The starting design was a nanobody directed at a DUF721 domain-containing protein from Bacillota, and it sat with all three CDR loops gathered around a helical stretch of that target. Every structure and binding outcome here was predicted computationally, and none was measured in an experiment.

Target sequence, possibly one domain of the protein: MKKPDFDTFRAIFLACLGRHNSSAVEVSQWQELGGIELRRQILESVNKKLIEGWGLSFEVNSRLLQLAGPVESVIIQAYHEFNTIFMMEKINKKIRARLN

Starting nanobody: EVQLVESGGGVVQPGGSLRLSCAASGFTSSILASYWYRQAAGIERELIASILKTGSTAYVKSVKGRFTISRDNSENTMYLQMNSLRAEDTGLYYCATLTERPPYSPEPDHWGQGTLVTVSS

In silico complex, binder last:
């Protein structure tokens, strides 16, 4: 099973952010991007791309939507939510292979 | 000068419990994620548990259901509650953090020196 690396994940995130925040204002703080619904749309767009490319997604939860801090920090948080699912699947696959 | 100091390691019989602590000091930025790693002799360190700024936790399968990562409300101290310990859990346990500052990377930027856990009969 493969997944995007962080640089690819970040590029996808930034592209989705740009598509949904077309004001051309460089917003560095996540909580200053519109309302909760705009931030949800950005995260759902990222998930759509992840599903299309790799068949994987992360949970869009209220904690991510309501984070305060730089957009870059939110990207890292979302990546870790995404990577946690992959880490668990990877380990399970290794264990089964070794026990056969 | 950022410092992470682990404590709570020791010798315990199989089936026993230990609670590790990781005291953090000197941070000027918020912590995005905190981790516990372990290293058995002659093996690479392995990530075993994580807790994100969001509060989300994750565990590798070998410890899930037996170990619990947590932190206090101040986020100055992180814990690893280890139950139902096995000989295979023997090793040096490290805490690690990822801070919220440039350059933004998903990999830990600060490490403790480790606390030794020995599970033996």

Numbering runs sequentially along each chain, not by an antibody scheme. In CDR1, Leu32 lay against target Ser73 and Ile76 with a backbone hydrogen bond to Gln77, and Tyr35 hydrogen-bonded to target His80. In CDR2, Leu52 covered target His80 and Glu81, while Thr54 and Ser56 hydrogen-bonded to that glutamate. CDR3 set Glu100 and Tyr104 around target Pro70, and Pro106 against target Phe6 and Tyr79. Each step edited the best design so far, the template, and was judged against it.

The first edit, P106S, was predicted to be damaging. Besides resting on those aromatic rings, the proline had a backbone hydrogen bond with target His80. Serine offers less nonpolar surface and frees the backbone, either of which might explain why the variant could not be placed reliably.

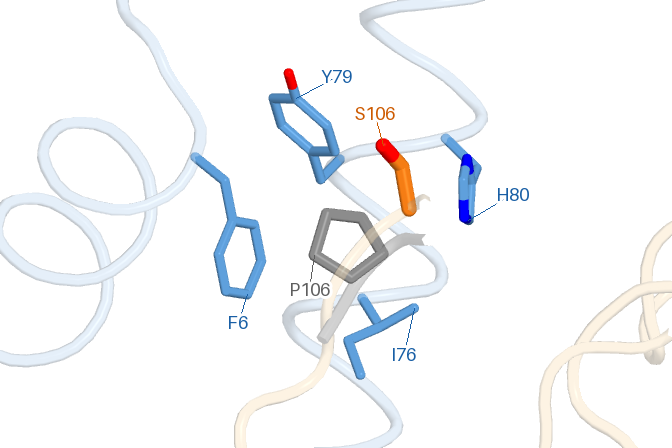
P106S is overlaid on the template's pose near target Phe6, Tyr79 and His80, with the old side chain gray, the new one orange and target residues blue. Dashes in these pictures mark polar contacts in a single prediction; only those that persist from model to model count as bonds in the text.

A58D, Y104G and S105T together underperformed in silico, leaving no trustworthy pose. Binder Ala58 had touched target Thr84, Tyr104 had covered target Pro70, Glu72 and Ile76, and Ser105 had only grazed that isoleucine. Losing the ring or putting a charge into a close contact could each have been costly.

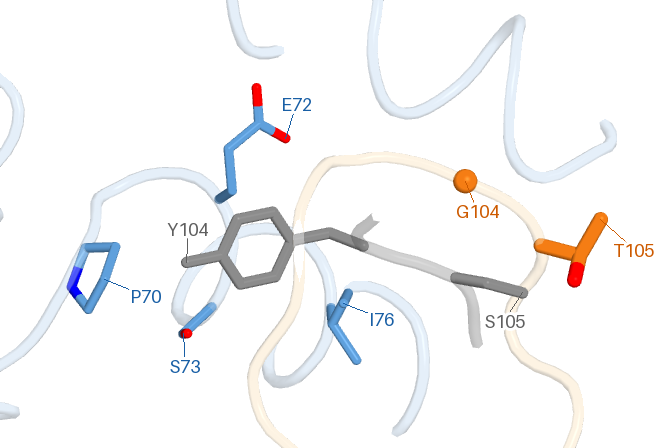
Y104G and S105T are overlaid on the template's pose beside target Pro70, Glu72 and Ile76.

With S105V alone, predicted affinity was lower and the binding mode uncertain. The serine's marginal contact with target Ile76 did not explain this, though a beta-branched residue may have suited the loop poorly.

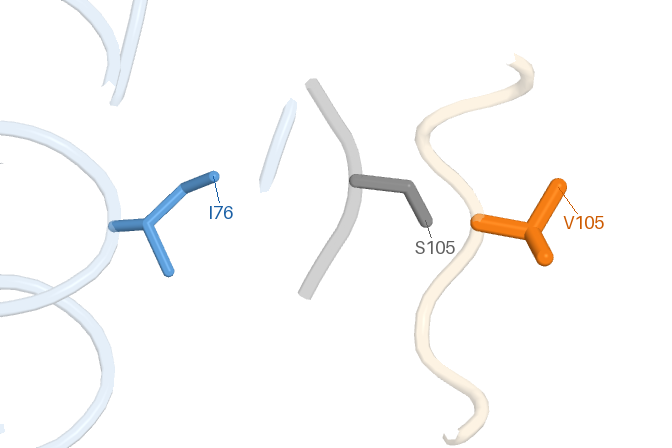
S105V is shown in the template's pose next to target Ile76.

The combination of L32I, L52Y and Y59W was expected to hurt. Both binder leucines had been seated on the target helix, whereas Tyr59 scarcely reached target Met88. Altered branching or added bulk may have spoiled the fit, but no dependable complex emerged to show which.

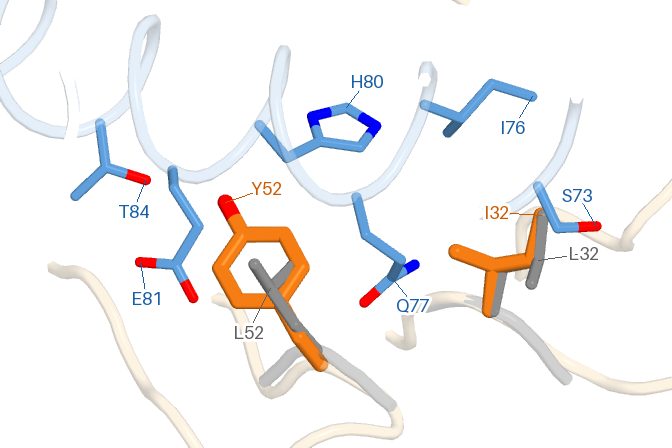
L52Y and L32I are superimposed on the template's pose along target Ile76, Gln77, His80 and Glu81.

Y104R made the nanobody less likely to bind, by the model, and its position became doubtful. Arginine might in principle have paired with target Glu72, but it probably replaced the tyrosine's flat contact with target Pro70 and Ile76 poorly.

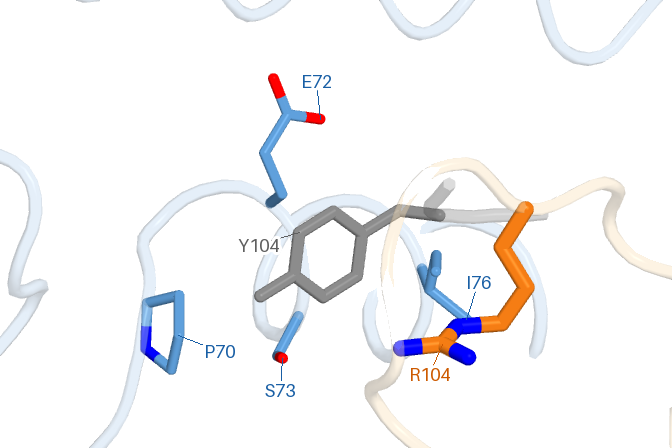
Y104R is overlaid on the template's pose near target Pro70, Glu72 and Ile76.

The next step, L32N with Y35N and S56E, was predicted to be damaging and gave no convincing pose. It put a polar amide beside target Ile76, removed the tyrosine that reached target His80, and swapped a hydrogen-bond partner of target Glu81 for a like charge. Any of these could have been responsible.

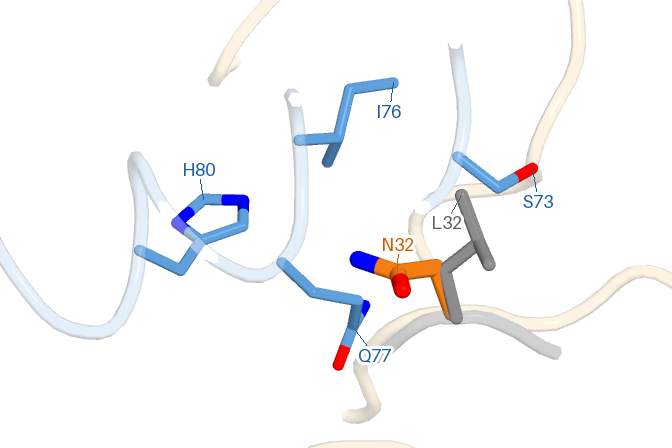
L32N is shown in the template's pose with target Ser73, Ile76 and Gln77.

S56G, L98Y and Y104V lowered predicted affinity. Glycine lacks the hydroxyl available to bond with target Glu81, and valine would cover less of the patch around target Pro70. Binder Leu98 had only brushed target Ile76 and His80, and the prediction was too uncertain to show what tyrosine did there.

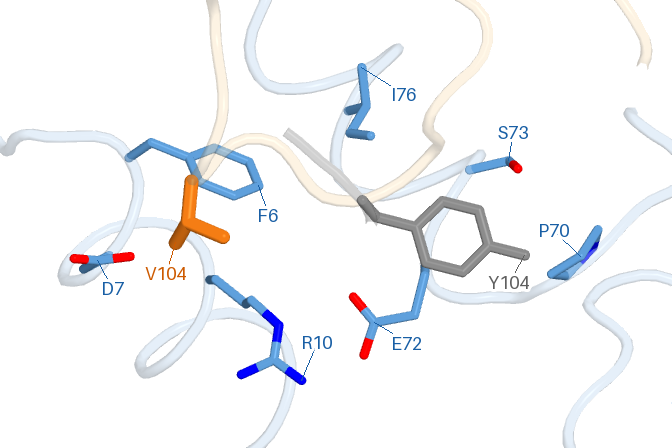
Y104V is overlaid on the template's pose among target Phe6, Pro70, Glu72 and Ile76.

L32A, Y59F and L98Y outperformed the template in silico and were carried forward. Binder Tyr98 now leaned on target His80. Ala32 gave up the leucine's packing but kept the backbone bond to target Gln77, and Phe59 remained at the fringe of target Met88.

The whole nanobody also shifted. Its Ala33 met target His80, Tyr35 left that histidine to bond with target Thr84 and touch Met87, and Ala58 moved from target Thr84 to Met88. Binder Lys53 lost its backbone bond to target Gln77. Closer packing around the histidine was a plausible source of the gain, although no single edit could be credited.

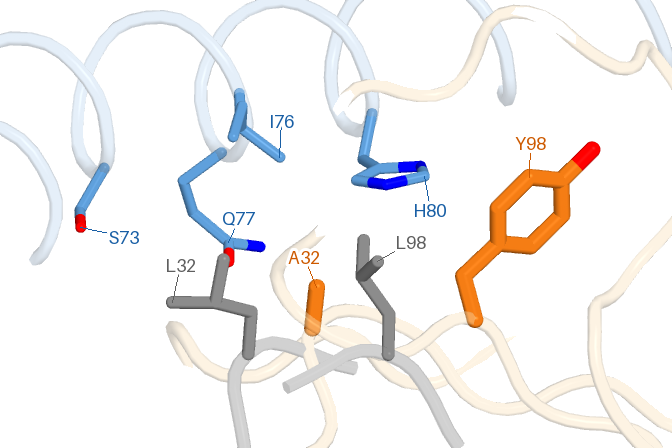
L32A and L98Y are shown with target Ser73, Ile76, Gln77 and His80.

On this template, P103A was predicted to be severely damaging. The proline had nestled among target Phe6, Ile76, Tyr79 and His80, and with alanine there was no credible docking. The ring probably both filled this largely nonpolar site and held CDR3 in shape.

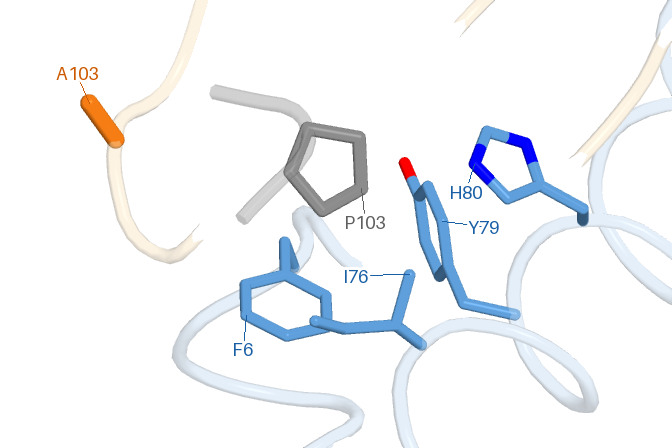
P103A is overlaid on the template's pose amid target Phe6, Ile76, Tyr79 and His80.

With A32Q, P102T and Y104M, predicted affinity was far lower and the pose unresolved. In the shifted arrangement, binder Pro102 and Tyr104 had both rested on target Phe6, and the tyrosine had hydrogen-bonded to target Asp7. Methionine cannot donate that bond, threonine may have loosened the loop, and glutamine may have crowded target Gln77.

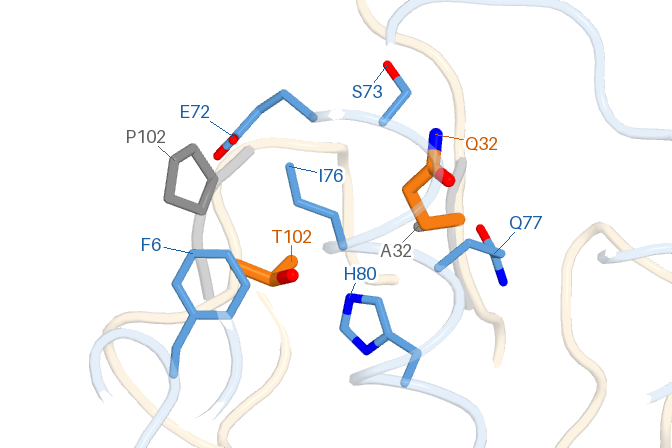
A32Q and P102T are shown in the template's pose near target Phe6, Ile76 and Gln77.

P102L by itself was expected to hurt badly, and the variant found no well-defined seat. Leucine is hydrophobic enough to take over the contact with target Phe6, so the result suggested that the proline's compact shape or backbone restraint was what mattered.

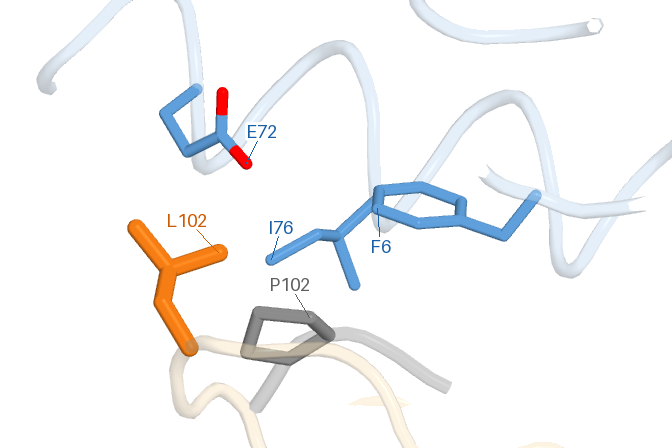
P102L is overlaid on the template's pose beside target Phe6, Glu72 and Ile76.

Y35H, A58G and Y104W made binding much less likely, by the model. No new contacts could be trusted, but histidine may have fallen short of target Thr84 and Met87, and glycine removed the methyl group that met target Met88. Tryptophan kept a ring for target Phe6 while dropping the hydroxyl suited to target Asp7.

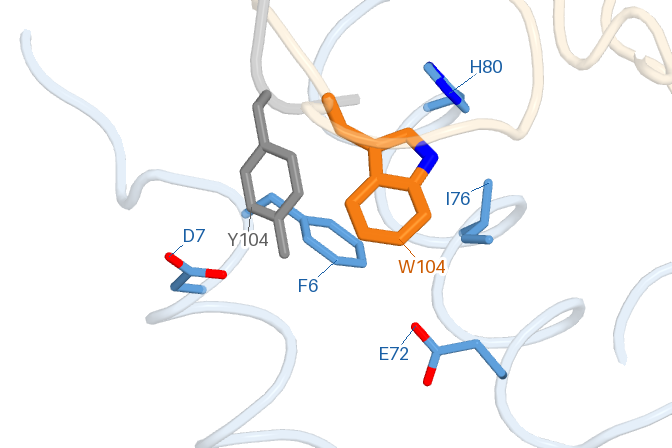
Y104W is shown with target Phe6, Asp7 and Ile76.

A32L, L52F and P106V were predicted to be advantageous and became the template. The restored Leu32 reached target His80. Where Leu52 had been touching only target Glu81, Phe52 spread over target His80, Glu81 and Thus Thr84 as well. Binder Pro106 had been without a steady partner in the shifted pose, whereas Val106 lay along target His80, Asn83, Thr84 and Met87.

Elsewhere, binder Tyr35 returned from target Thr84 and Met87 to its bond with His80, Tyr104 gained target Ile76 and Tyr79, and Ser56 lost its bond to target Glu81. Broader nonpolar coverage of the helix likely drove the gain, though each edit's share was unknown.

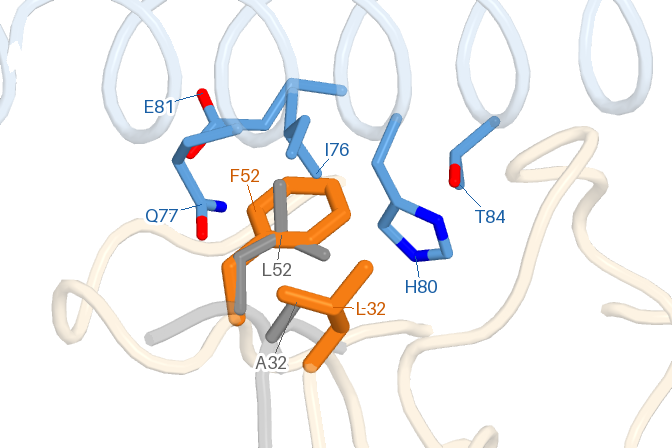
L52F and A32L are shown against target Gln77, His80, Glu81 and Thr84.

L32N, F52H and P103V underperformed by a wide margin in silico, with no reliable placement. The first two edits made the side chains around target His80 more polar, which may have undone their packing. Binder Pro103 by now only skimmed target Phe6 and Tyr79, but could still have been shaping the loop.

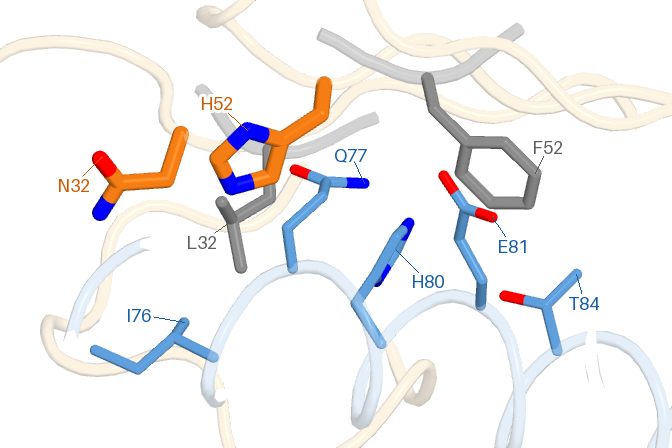
F52H and L32N are shown beside target Gln77, His80, Glu81 and Thr84.

Y98K gave higher predicted affinity and was kept. Lysine lay against target His80 as tyrosine had, presumably through its aliphatic stem. Binder Glu100 gained a hydrogen bond to target Ser73, while that histidine lost its backbone bond with binder Ser105 and its contact with binder Val106. A slimmer side chain may have let CDR3 settle better, but this exchange of contacts did not clearly account for the result.

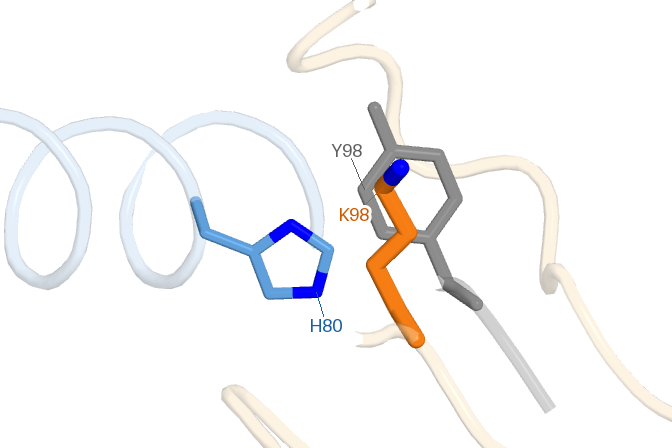
Y98K is shown next to target His80.

K53Q was expected to hurt. The lysine had stretched along target Leu67 and Gln77, whereas the shorter glutamine made only glancing contact with them and with target Arg63. A salt bridge appeared between binder Glu46 and target Lys94, but binder Leu47 and Val106 came away from target Met87, and Glu100 lost its bond to target Ser73. The lysine's long chain apparently helped to seat the nanobody.

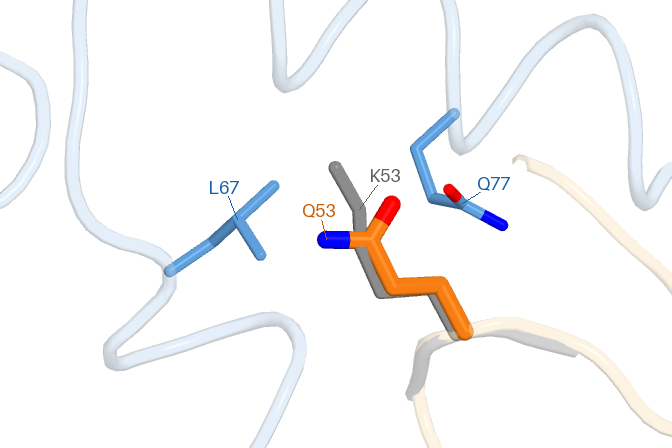
K53Q is shown with target Leu67 and Gln77.

L32E, Y35F and K53Y were predicted to be highly damaging and yielded no believable complex. Glutamate brought a charge to where leucine had met target Ile76, Gln77 and His80, and phenylalanine lacked the hydroxyl that bonded to that histidine. Tyrosine may also have been too bulky beside target Leu67, but these effects could not be separated.

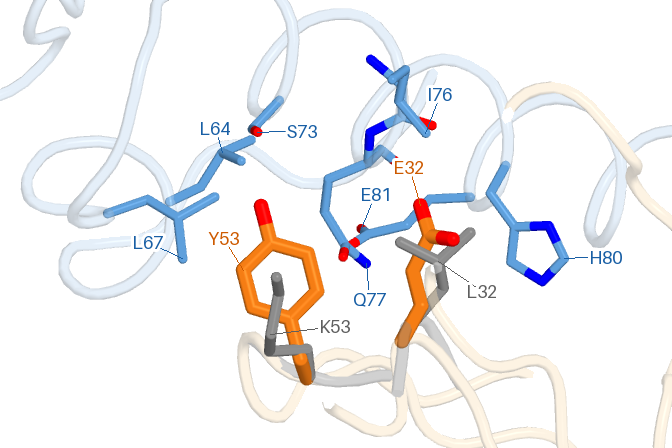
K53Y and L32E are overlaid on the template's pose near target Leu67, Ile76, Gln77 and His80.

With K98Y, Y104R and S105N, predicted affinity was much lower. Binder Tyr98 still touched target His80, but Arg104 gave up the tyrosine's contacts with target Phe6, Ile76 and Tyr79, and Asn105 lost the serine's slight touch on the histidine. Binder Pro103 gained target Phe6, while Leu32, Leu47 and Lys53 parted from target His80, Met87 and Leu67, respectively. Losing the aromatic packing probably contributed, as did undoing the favorable Y98K edit.

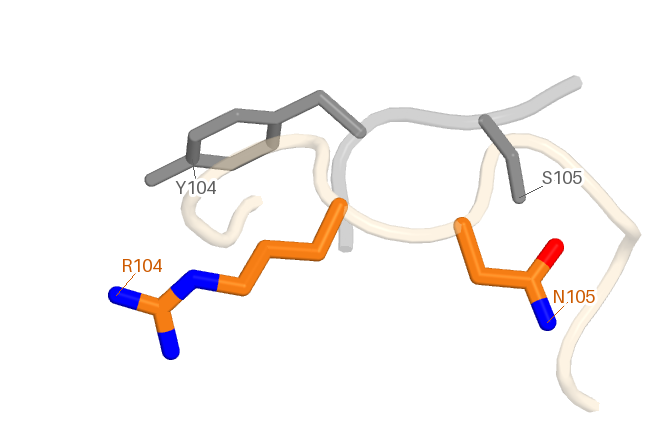
Y104R and S105N are shown with the old binder laid onto the new pose and no target residue close enough to draw.

The best design was therefore the template reached with Y98K. It differed from the start by L52F, Y59F, L98K and P106V, far outperformed it in silico, and had a confidently predicted interface.

Final nanobody: EVQLVESGGGVVQPGGSLRLSCAASGFTSSILASYWYRQAAGIERELIASIFKTGSTAFVKSVKGRFTISRDNSENTMYLQMNSLRAEDTGLYYCATKTERPPYSVEPDHWGQGTLVTVSS

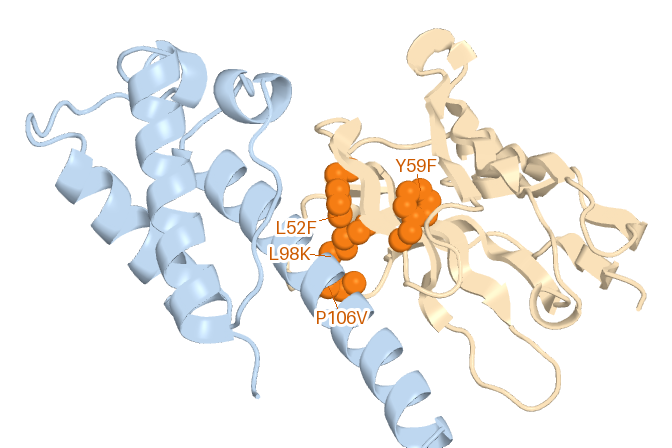
The whole final complex is shown with the target pale blue, the binder pale orange and the side chains that differ from the start as orange spheres.

The predictions favored a binder that enclosed target His80 and covered the helix on either side. On the nanobody, that meant leucine at 32, a hydrogen-bonding tyrosine at 35, phenylalanine at 52, and lysine in preference to tyrosine at 98. Flanking them, the aromatic Tyr104 covered target Phe6, Ile76 and Tyr79, the compact Val106 met target Asn83, Thr84 and Met87, and the long Lys53 reached target Leu67 and Gln77. Binder Thr54, Ser56 and Glu100 hydrogen-bonded to target Glu81, Glu59 and Ser73, respectively, while framework Leu47 and Val60 extended the nonpolar contact around target Met88.

The predictions disfavored replacing binder Pro102 or Pro103, or introducing glutamine at 53, arginine at 104, valine at 105 or serine at 106, each of which was tested alone on some template. Polar side chains at binder position 32 and replacements for Tyr35 also looked best avoided, although that evidence came only from combined edits.